Side-chain changes in a nanobody directed at an L7ae-like ribosomal protein

The target was the 50S ribosomal protein L7ae-like protein from Clostridia, possibly a single domain of it.

Target sequence: MQPDLQDVQFFVGLKQSTEAIKNGTAKKAYIANDADDHIRLPFVALCNEKGVPLEFCETKEKLGKDFGISVCAACAVILK

Starting nanobody, numbered sequentially along the chain: EVQLVESGGGLVQAGGSLRLSCVASGIGSSLDFLAWYRQPPGNERDWVATIVDSLRIYADSVKGRFTVSRDNAKNTLYLQMNSLEPEDTATYYCWDYFGDIWGQGTLVTVSS

Structure prediction before any mutation:
């Protein structure tokens, strides 16, 4: 189970997560191990380029649940 | 409304080169997160390359032979394809990650 997200601002999903990483507002990013290559590889590369810490989660299902949504999620970020 | 239009496909001999273009309209913004895909005859679409911010990410099958670039003034994404092989024969599509929008495709045929 992901750490307690109470009192933490976050985004779930590729668009908002990518924007936060690019503009320097992402504190930490999360990516599912079973995310498709066309999502996972660019996302990982972007985090490395911007120096954003990245955690790999087991599955899209678990990542979605950890962030409190009813659907699978490929990626997410928590904000500074 | 968002549209992507691919062009530049054609018939080329093995070892040759082609440059494909993907022109975006209706977005009015940067080409920050786009991909090239290809669909070989009778097969599923395969991811080819992605551009995100300053990064260019390639599938292993095209690394070293294909290069993506963009011209923001023209709202155009390019795919430079070098050292083409018959296995590169496919309809090539560009795709917008955020809008989930596909172009109509441009056919590339590489003859031996």
């Amino acid at each position: 189970m992901q750490p307690d997200l109470q009192d933490v601002q976050f985004f779930v999903g590729l668009k908002q997560s990518t924007e936060a990483i690019k503009n320097g507002t992402a504190k930490k990013a999360y990516i599912a191990n079973d995310a498709d290559d066309h999502i996972r590889l660019p996302f990982v590369a972007l985090c490395n380029e911007k120096g954003v810490p990245l955690e790999f989660c087991e599955t899209k299902e678990k990542l979605g649940k950890d962030f409190g949504i009813s659907v699978c999620a490929a990626c997410a970020v928590i904000l500074k | 409304e968002v549209q992507l239009v691919e062009s530049g496909g054609g018939l080329v001999q093995a070892g040759g080169s082609l440059r494909l273009s993907c022109v975006a309209s209706g977005i009015g913004s940067s080409l920050d997160f786009l991909a090239w895909y290809r669909q070989p005859p009778g097969n599923e679409r395969d991811w080819v390359a992605t551009i995100v911010d300053s990064l260019r990410i390639y599938a292993d099958s095209v690394k070293g032979r294909f290069t993506v670039s963009r011209d923001n003034a023209k709202n155009t994404l390019y795919l430079q394809m070098n050292s083409l092989e018959p296995e590169d024969t496919a309809t090539y599509y560009c795709w917008d990650y955020f809008g989930d929008i596909w172009g109509q495709g441009t056919l590339v045929t590489v003859s031996s």

All structures and binding outcomes described here were predicted by computation, and none has been measured.

1. The change L34M, in the nanobody's CDR1, ranked far worse than the starting design, which remained the reference (the best design so far). Leu34 had made no steady contact with the target, yet with methionine in its place the complex could not be modelled with confidence. The contacts did not explain this, although Leu34 may have supported the loop from within.

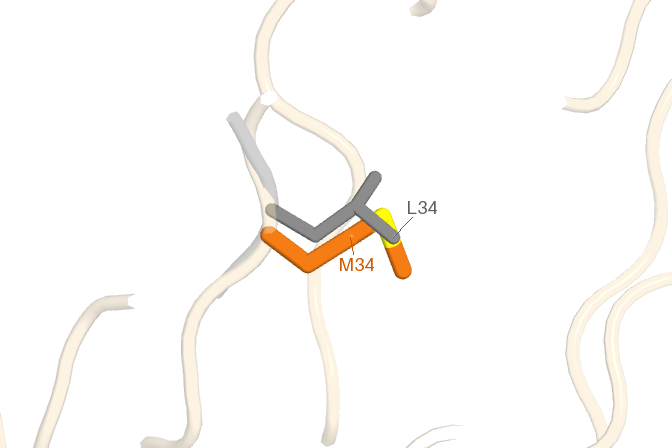
The L34M site, with no target residue near enough to draw; in all close-ups the old side chain is gray, the new one orange and target residues blue. Each close-up shows one of several predicted models, with close polar atoms joined by dashes; a bond that most other predictions lack is treated as absent in the text.

2. With F98V in CDR3, the nanobody was predicted to bind far more weakly. Phe98 had lain against Lys15 and Thr18 on a target helix, whereas the valine variant found no reliable binding position. A short, branched side chain probably could not cover the surface that the ring had spanned, even though both are hydrophobic.

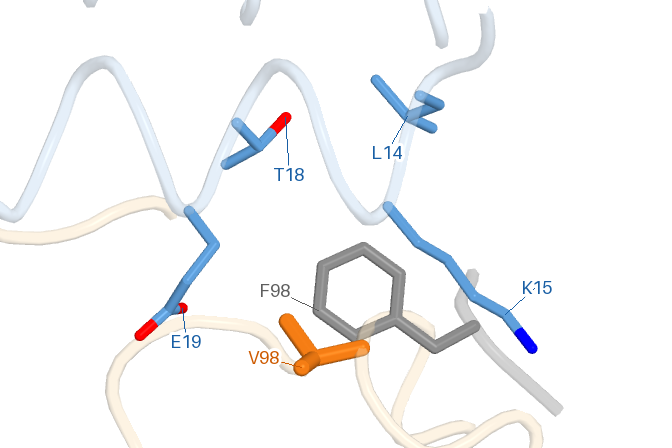
The F98V change beside target Leu14, Lys15, Thr18 and Glu19.

3. The CDR2 change D53E came out far behind in the prediction. Asp53 had rested against target Lys22 and formed a salt bridge with target Lys50. Glutamate kept the negative charge and added only a methylene group, but the placement of the nanobody became uncertain. This suggested that the reach of the acid mattered as well as its charge.

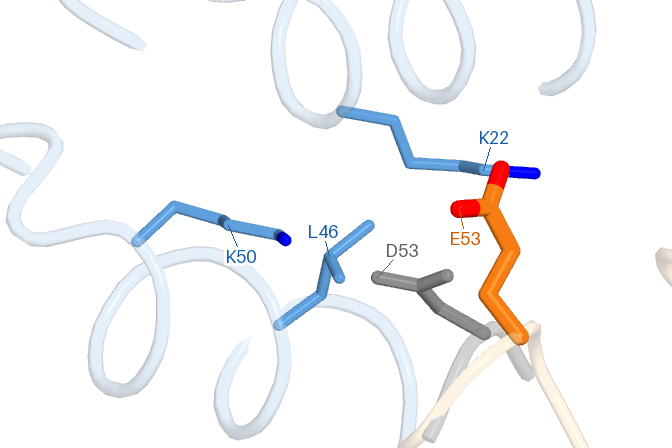
The D53E variant laid onto the reference pose, with target Lys22, Leu46 and Lys50.

4. Placing an acid in CDR3, with F98D, also ranked far worse. Aspartate might in principle have paired with target Lys15, but no dependable complex emerged. As with valine, the likely cost was the loss of the broad ring that had covered Lys15 and Thr18. A lysine offers a long hydrocarbon stem as well as a charge, so an acid is not always its best partner.

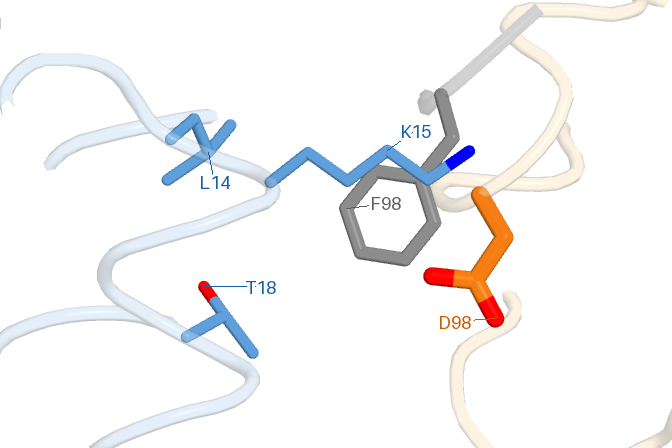
The F98D change with target Leu14, Lys15 and Thr18.

5. A variant combining F33L in CDR1 with L55A in CDR2 was predicted to bind much more weakly. Phe33 had bridged target Leu14, Thr18 and Pro42, while Leu55 had touched target Ala45, Leu46 and Glu49. Both replacements removed nonpolar surface, and the model no longer placed the nanobody convincingly. The loss could not be assigned to either change alone.

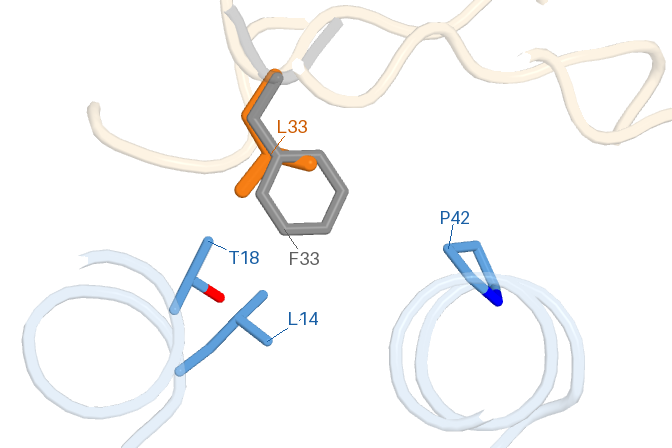
The F33L change, laid onto the reference pose, near target Leu14, Thr18 and Pro42.

6. The CDR2 pair L55V and I57V came out ahead in the prediction, and this variant became the reference. Val55 kept the contacts that leucine had made with target Ala45, Leu46 and Glu49. Val57 still met target Leu41 and Pro42, though it no longer reached Ala45 as isoleucine had. The gain thus came without new partners. Compact hydrophobic side chains may have sat more comfortably against this helix, but the shares of the two changes were unknown.

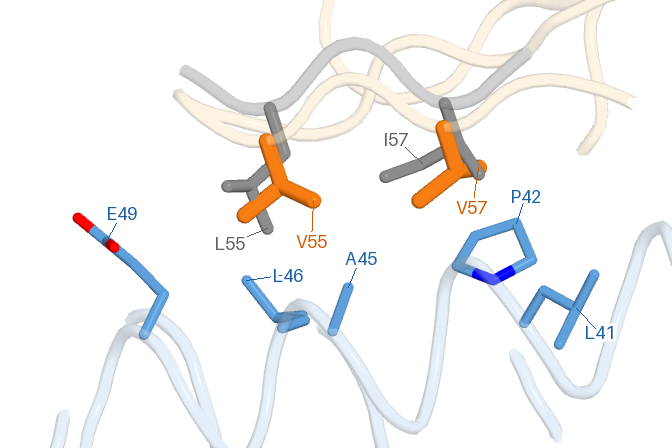
The L55V and I57V changes along target Leu41, Pro42, Ala45, Leu46 and Glu49.

7. Introducing W95H and F98H together in CDR3 ranked worse than the new reference. Trp95 had leaned on target His38, whereas His95 had no steady partner. His98 traded the packing of phenylalanine on Lys15 and Thr18 for contact with Glu19, hydrogen bonds to Glu19 and Lys22, and a backbone hydrogen bond to Lys15. Elsewhere, the nanobody's Phe33 left Pro42, and its Tyr97 lost both its packing on His38 and its hydrogen bond to that residue's backbone. The new polar contacts apparently did not repay these losses, though neither change was tested alone.

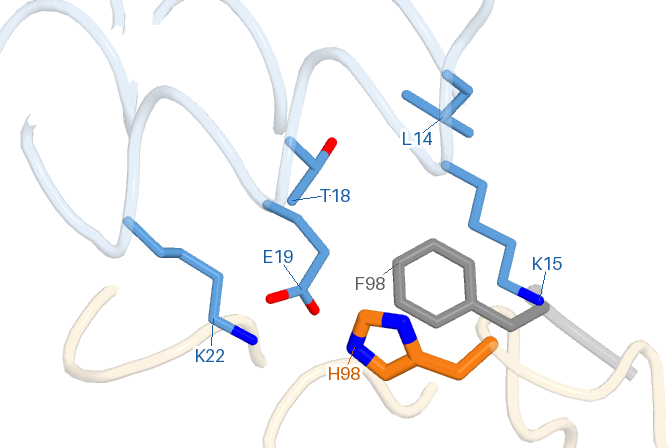
The F98H change among target Leu14, Lys15, Thr18, Glu19 and Lys22.

8. Predicted binding was far weaker with D53Q in CDR2 and Y97V in CDR3. Glutamine removed the charge that had paired Asp53 with target Lys50. Valine removed the tyrosine side chain that, in the starting design, had nestled among target Leu14, His38 and Ile39 and hydrogen-bonded to the His38 backbone. No trustworthy arrangement of the complex remained, and either loss could have been responsible.

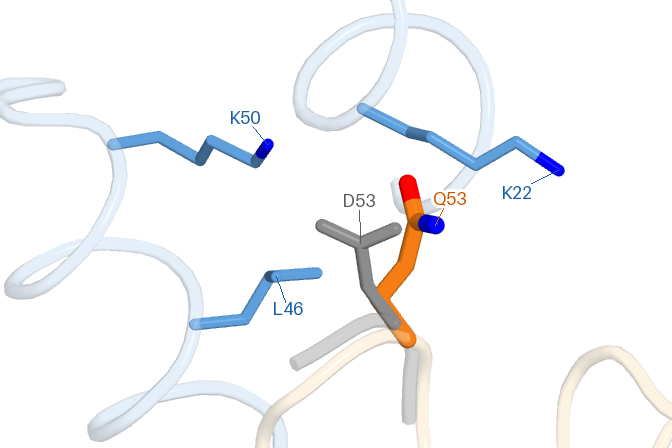
The D53Q change beside target Lys22, Leu46 and Lys50.

9. Enlarging the CDR1 ring with F33W came out behind in the prediction. Trp33 kept the contacts of phenylalanine with target Leu14, Thr18 and Pro42 and also reached Phe43. Within the nanobody, Tyr37 gained a hydrogen bond to target His38 and Phe98 gained contact with Leu14, but Trp95 and Tyr97 stopped packing against His38. Asp32 also came close to the similarly charged target Glu19. The bulkier ring may have shifted its neighbours enough to outweigh the extra contact.

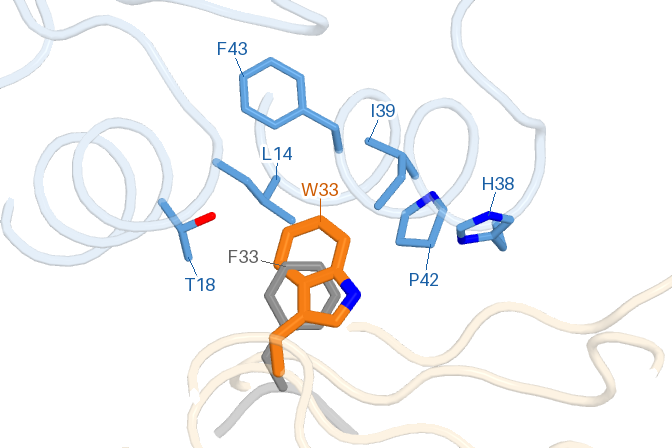
The F33W change with target Leu14, Thr18, His38, Ile39, Pro42 and Phe43.

10. The variant carrying V52S and S54Y, both in CDR2, ranked far worse. In the reference, Val52 had only grazed target Thr18, Pro42 and Leu46, and Ser54 had hydrogen-bonded to target Glu49. The variant could not be positioned with any assurance. Serine may have been too small and polar for the largely nonpolar site at 52, or tyrosine too bulky at 54; the pair did not distinguish these explanations.

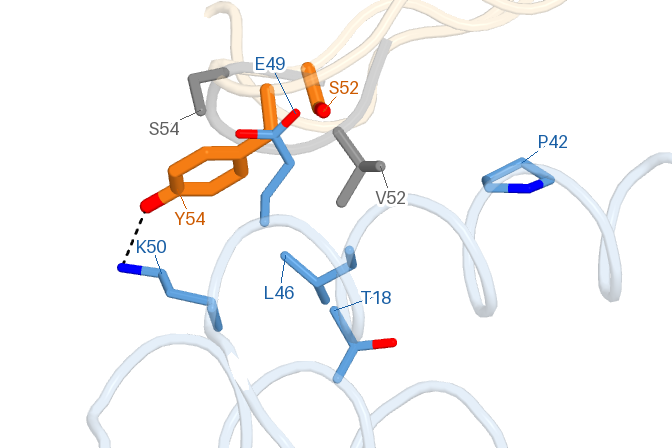
The V52S and S54Y changes near target Thr18, Pro42, Leu46, Glu49 and Lys50.

11. With F98W in CDR3, the nanobody was predicted to bind more tightly, and the change was carried forward. Trp98 covered target Lys15 and Thr18 as phenylalanine had, extended to Glu19, and added a backbone hydrogen bond to Lys15. The gain came although the nanobody's Phe33 lost touch with Pro42 and its Trp95 and Tyr97 ceased packing on His38, so those contacts were evidently not decisive. Taken with valine, aspartate and histidine at position 98, the result suggested that this stretch of helix favored a broad aromatic surface.

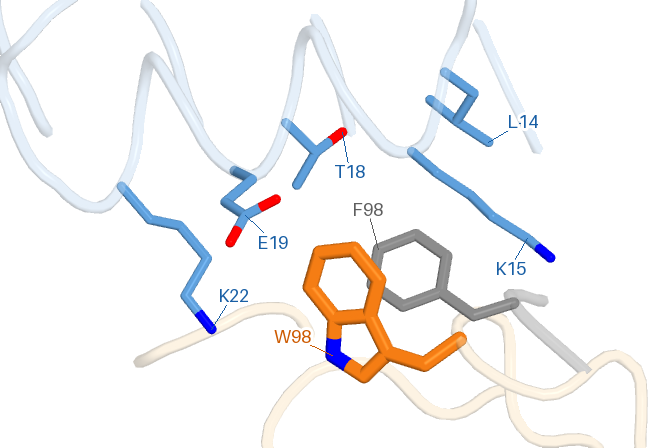
The F98W change against target Leu14, Lys15, Thr18, Glu19 and Lys22.

12. The change R56I in CDR2 ranked better and joined the reference. Neither arginine nor isoleucine made steady contact with the target, so the contacts offered no explanation. A β-branched residue may have steadied the backbone between Val55 and Val57, or removing a positive charge may have helped indirectly.

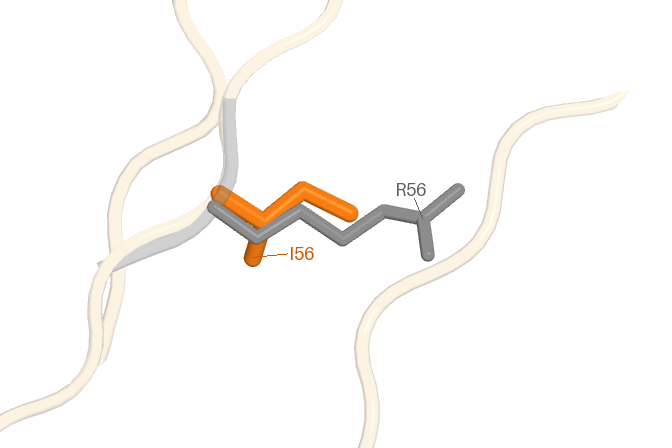
The R56I site, with no target residue close enough to be drawn.

13. Combining F33H in CDR1 with Y97V in CDR3 left the variant far behind in the prediction. Phe33 had pressed against target Leu14 and Thr18, but His33 only brushed Thr18 and Lys22. Val97 had no steady contact, giving up both the packing of tyrosine on Leu14 and its hydrogen bond to the His38 backbone. The nanobody also lost the salt bridge from Asp32 to Lys22, the contact of Val52 with Pro42, and the backbone hydrogen bond between Trp98 and Lys15. Withdrawing both side chains from Leu14 probably loosened the wider interface, although their separate effects were unresolved.

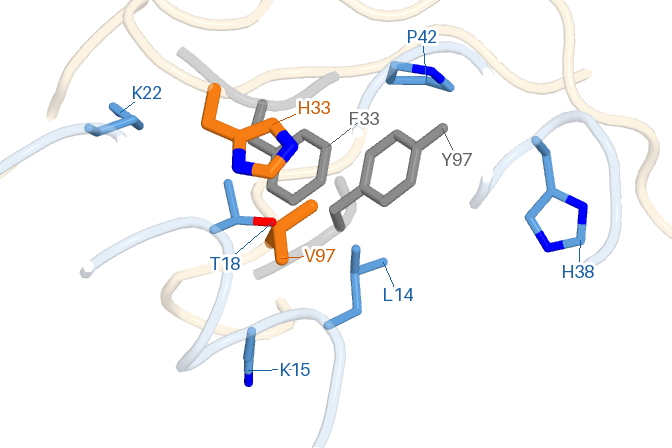
The F33H and Y97V changes around target Leu14, Lys15, Thr18, Lys22, His38 and Pro42.

14. The CDR2 change S54K ranked about level with the reference and was not kept. Ser54 by then made only slight contact with target Glu49, and Lys54 formed no steady contact at all. An opposite charge nearby was not enough to produce a salt bridge, perhaps because the flexible lysine remained in solvent.

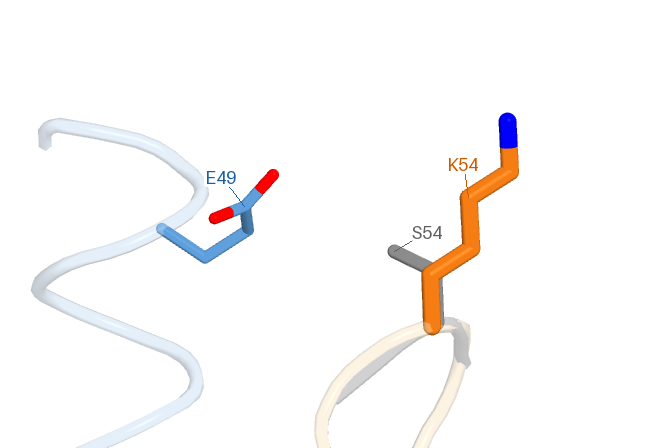
The S54K change beside target Glu49.

15. Binding was predicted to be much weaker with T50D in CDR2. Thr50 had sat against target Pro42, and with aspartate there the model settled on no credible complex. The nonpolar proline ring can pack with a threonine methyl group but offers nothing to a carboxylate, which would probably have been costly to strip of water.

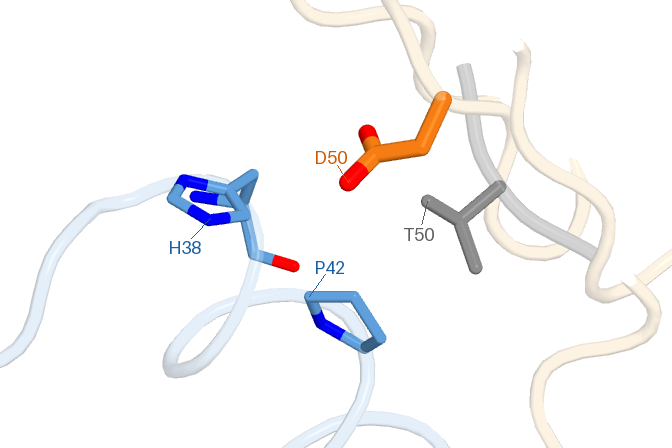
The T50D change near target His38 and Pro42.

16. The change Y97R in CDR3 ranked far worse, and the reference stood. Arg97 still touched target Leu14 but lacked the hydrogen bond that tyrosine had made to the His38 backbone. The nanobody's Val55 gained contact with Leu46, while its Val52 lost contact with Pro42. Together with the two variants containing Val97, this suggested that the site needed the rigid ring and hydrogen bond of tyrosine, and that reaching Leu14 was not enough.

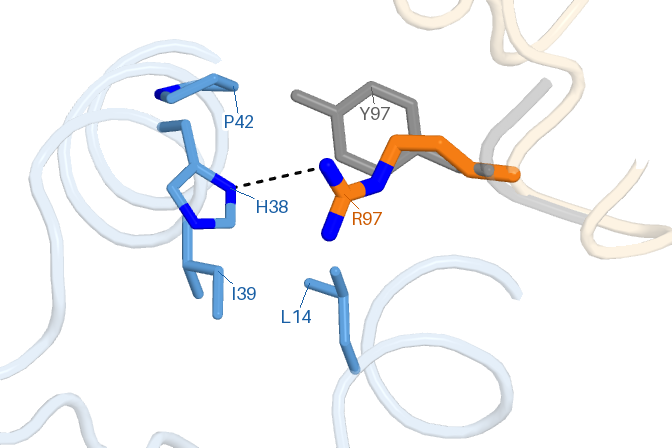
The Y97R change with target Leu14, His38, Ile39 and Pro42.

The best design overall carried L55V, R56I, I57V and F98W. It ranked far better than the starting nanobody, and its interface was predicted with confidence.

Final sequence: EVQLVESGGGLVQAGGSLRLSCVASGIGSSLDFLAWYRQPPGNERDWVATIVDSVIVYADSVKGRFTVSRDNAKNTLYLQMNSLEPEDTATYYCWDYWGDIWGQGTLVTVSS

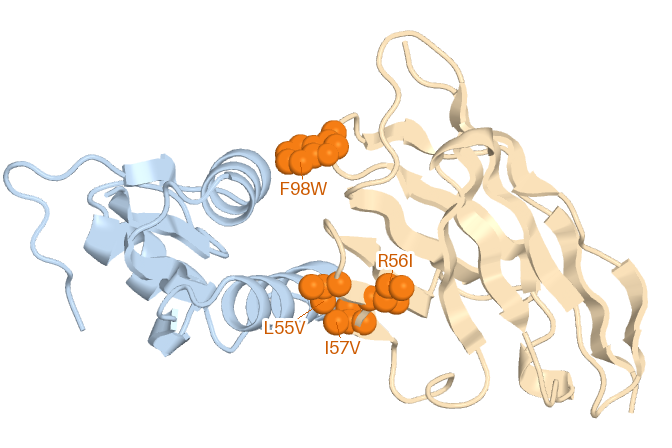
The whole final complex, with the target pale blue, the nanobody pale orange and side chains that differ from the start as orange spheres.

Against the target helix running from Leu14 to Lys22, the predictions favored aromatic side chains of particular sizes. Tryptophan did best at nanobody position 98, over Lys15, Thr18 and Glu19, and phenylalanine at 33, against Leu14 and Thr18. Tyrosine at 97 linked Leu14 to the backbone of His38.

Along the target's surface from Asp37 to Lys50, the predictions favored compact side chains in CDR2: Thr50 and Val52 at Pro42, Val57 at Leu41 and Pro42, and Val55 at Ala45 and Glu49. In the final model, Trp95 and the framework residues Tyr37 and Trp47 also gathered around target His38. Nanobody aspartates paired with the target's lysines, Asp32 with Lys22, Asp53 with Lys50 and Asp100 with Lys15, although only position 53 was varied. Away from direct contact, leucine was preferred at 34 and isoleucine at 56.

The predictions disfavored small side chains at 98, a larger ring at 33, arginine at 97, an acid facing Pro42 from position 50, and a longer acid at 53. They favored matching the size and shape of each side chain to its site over simply adding contacts or charges.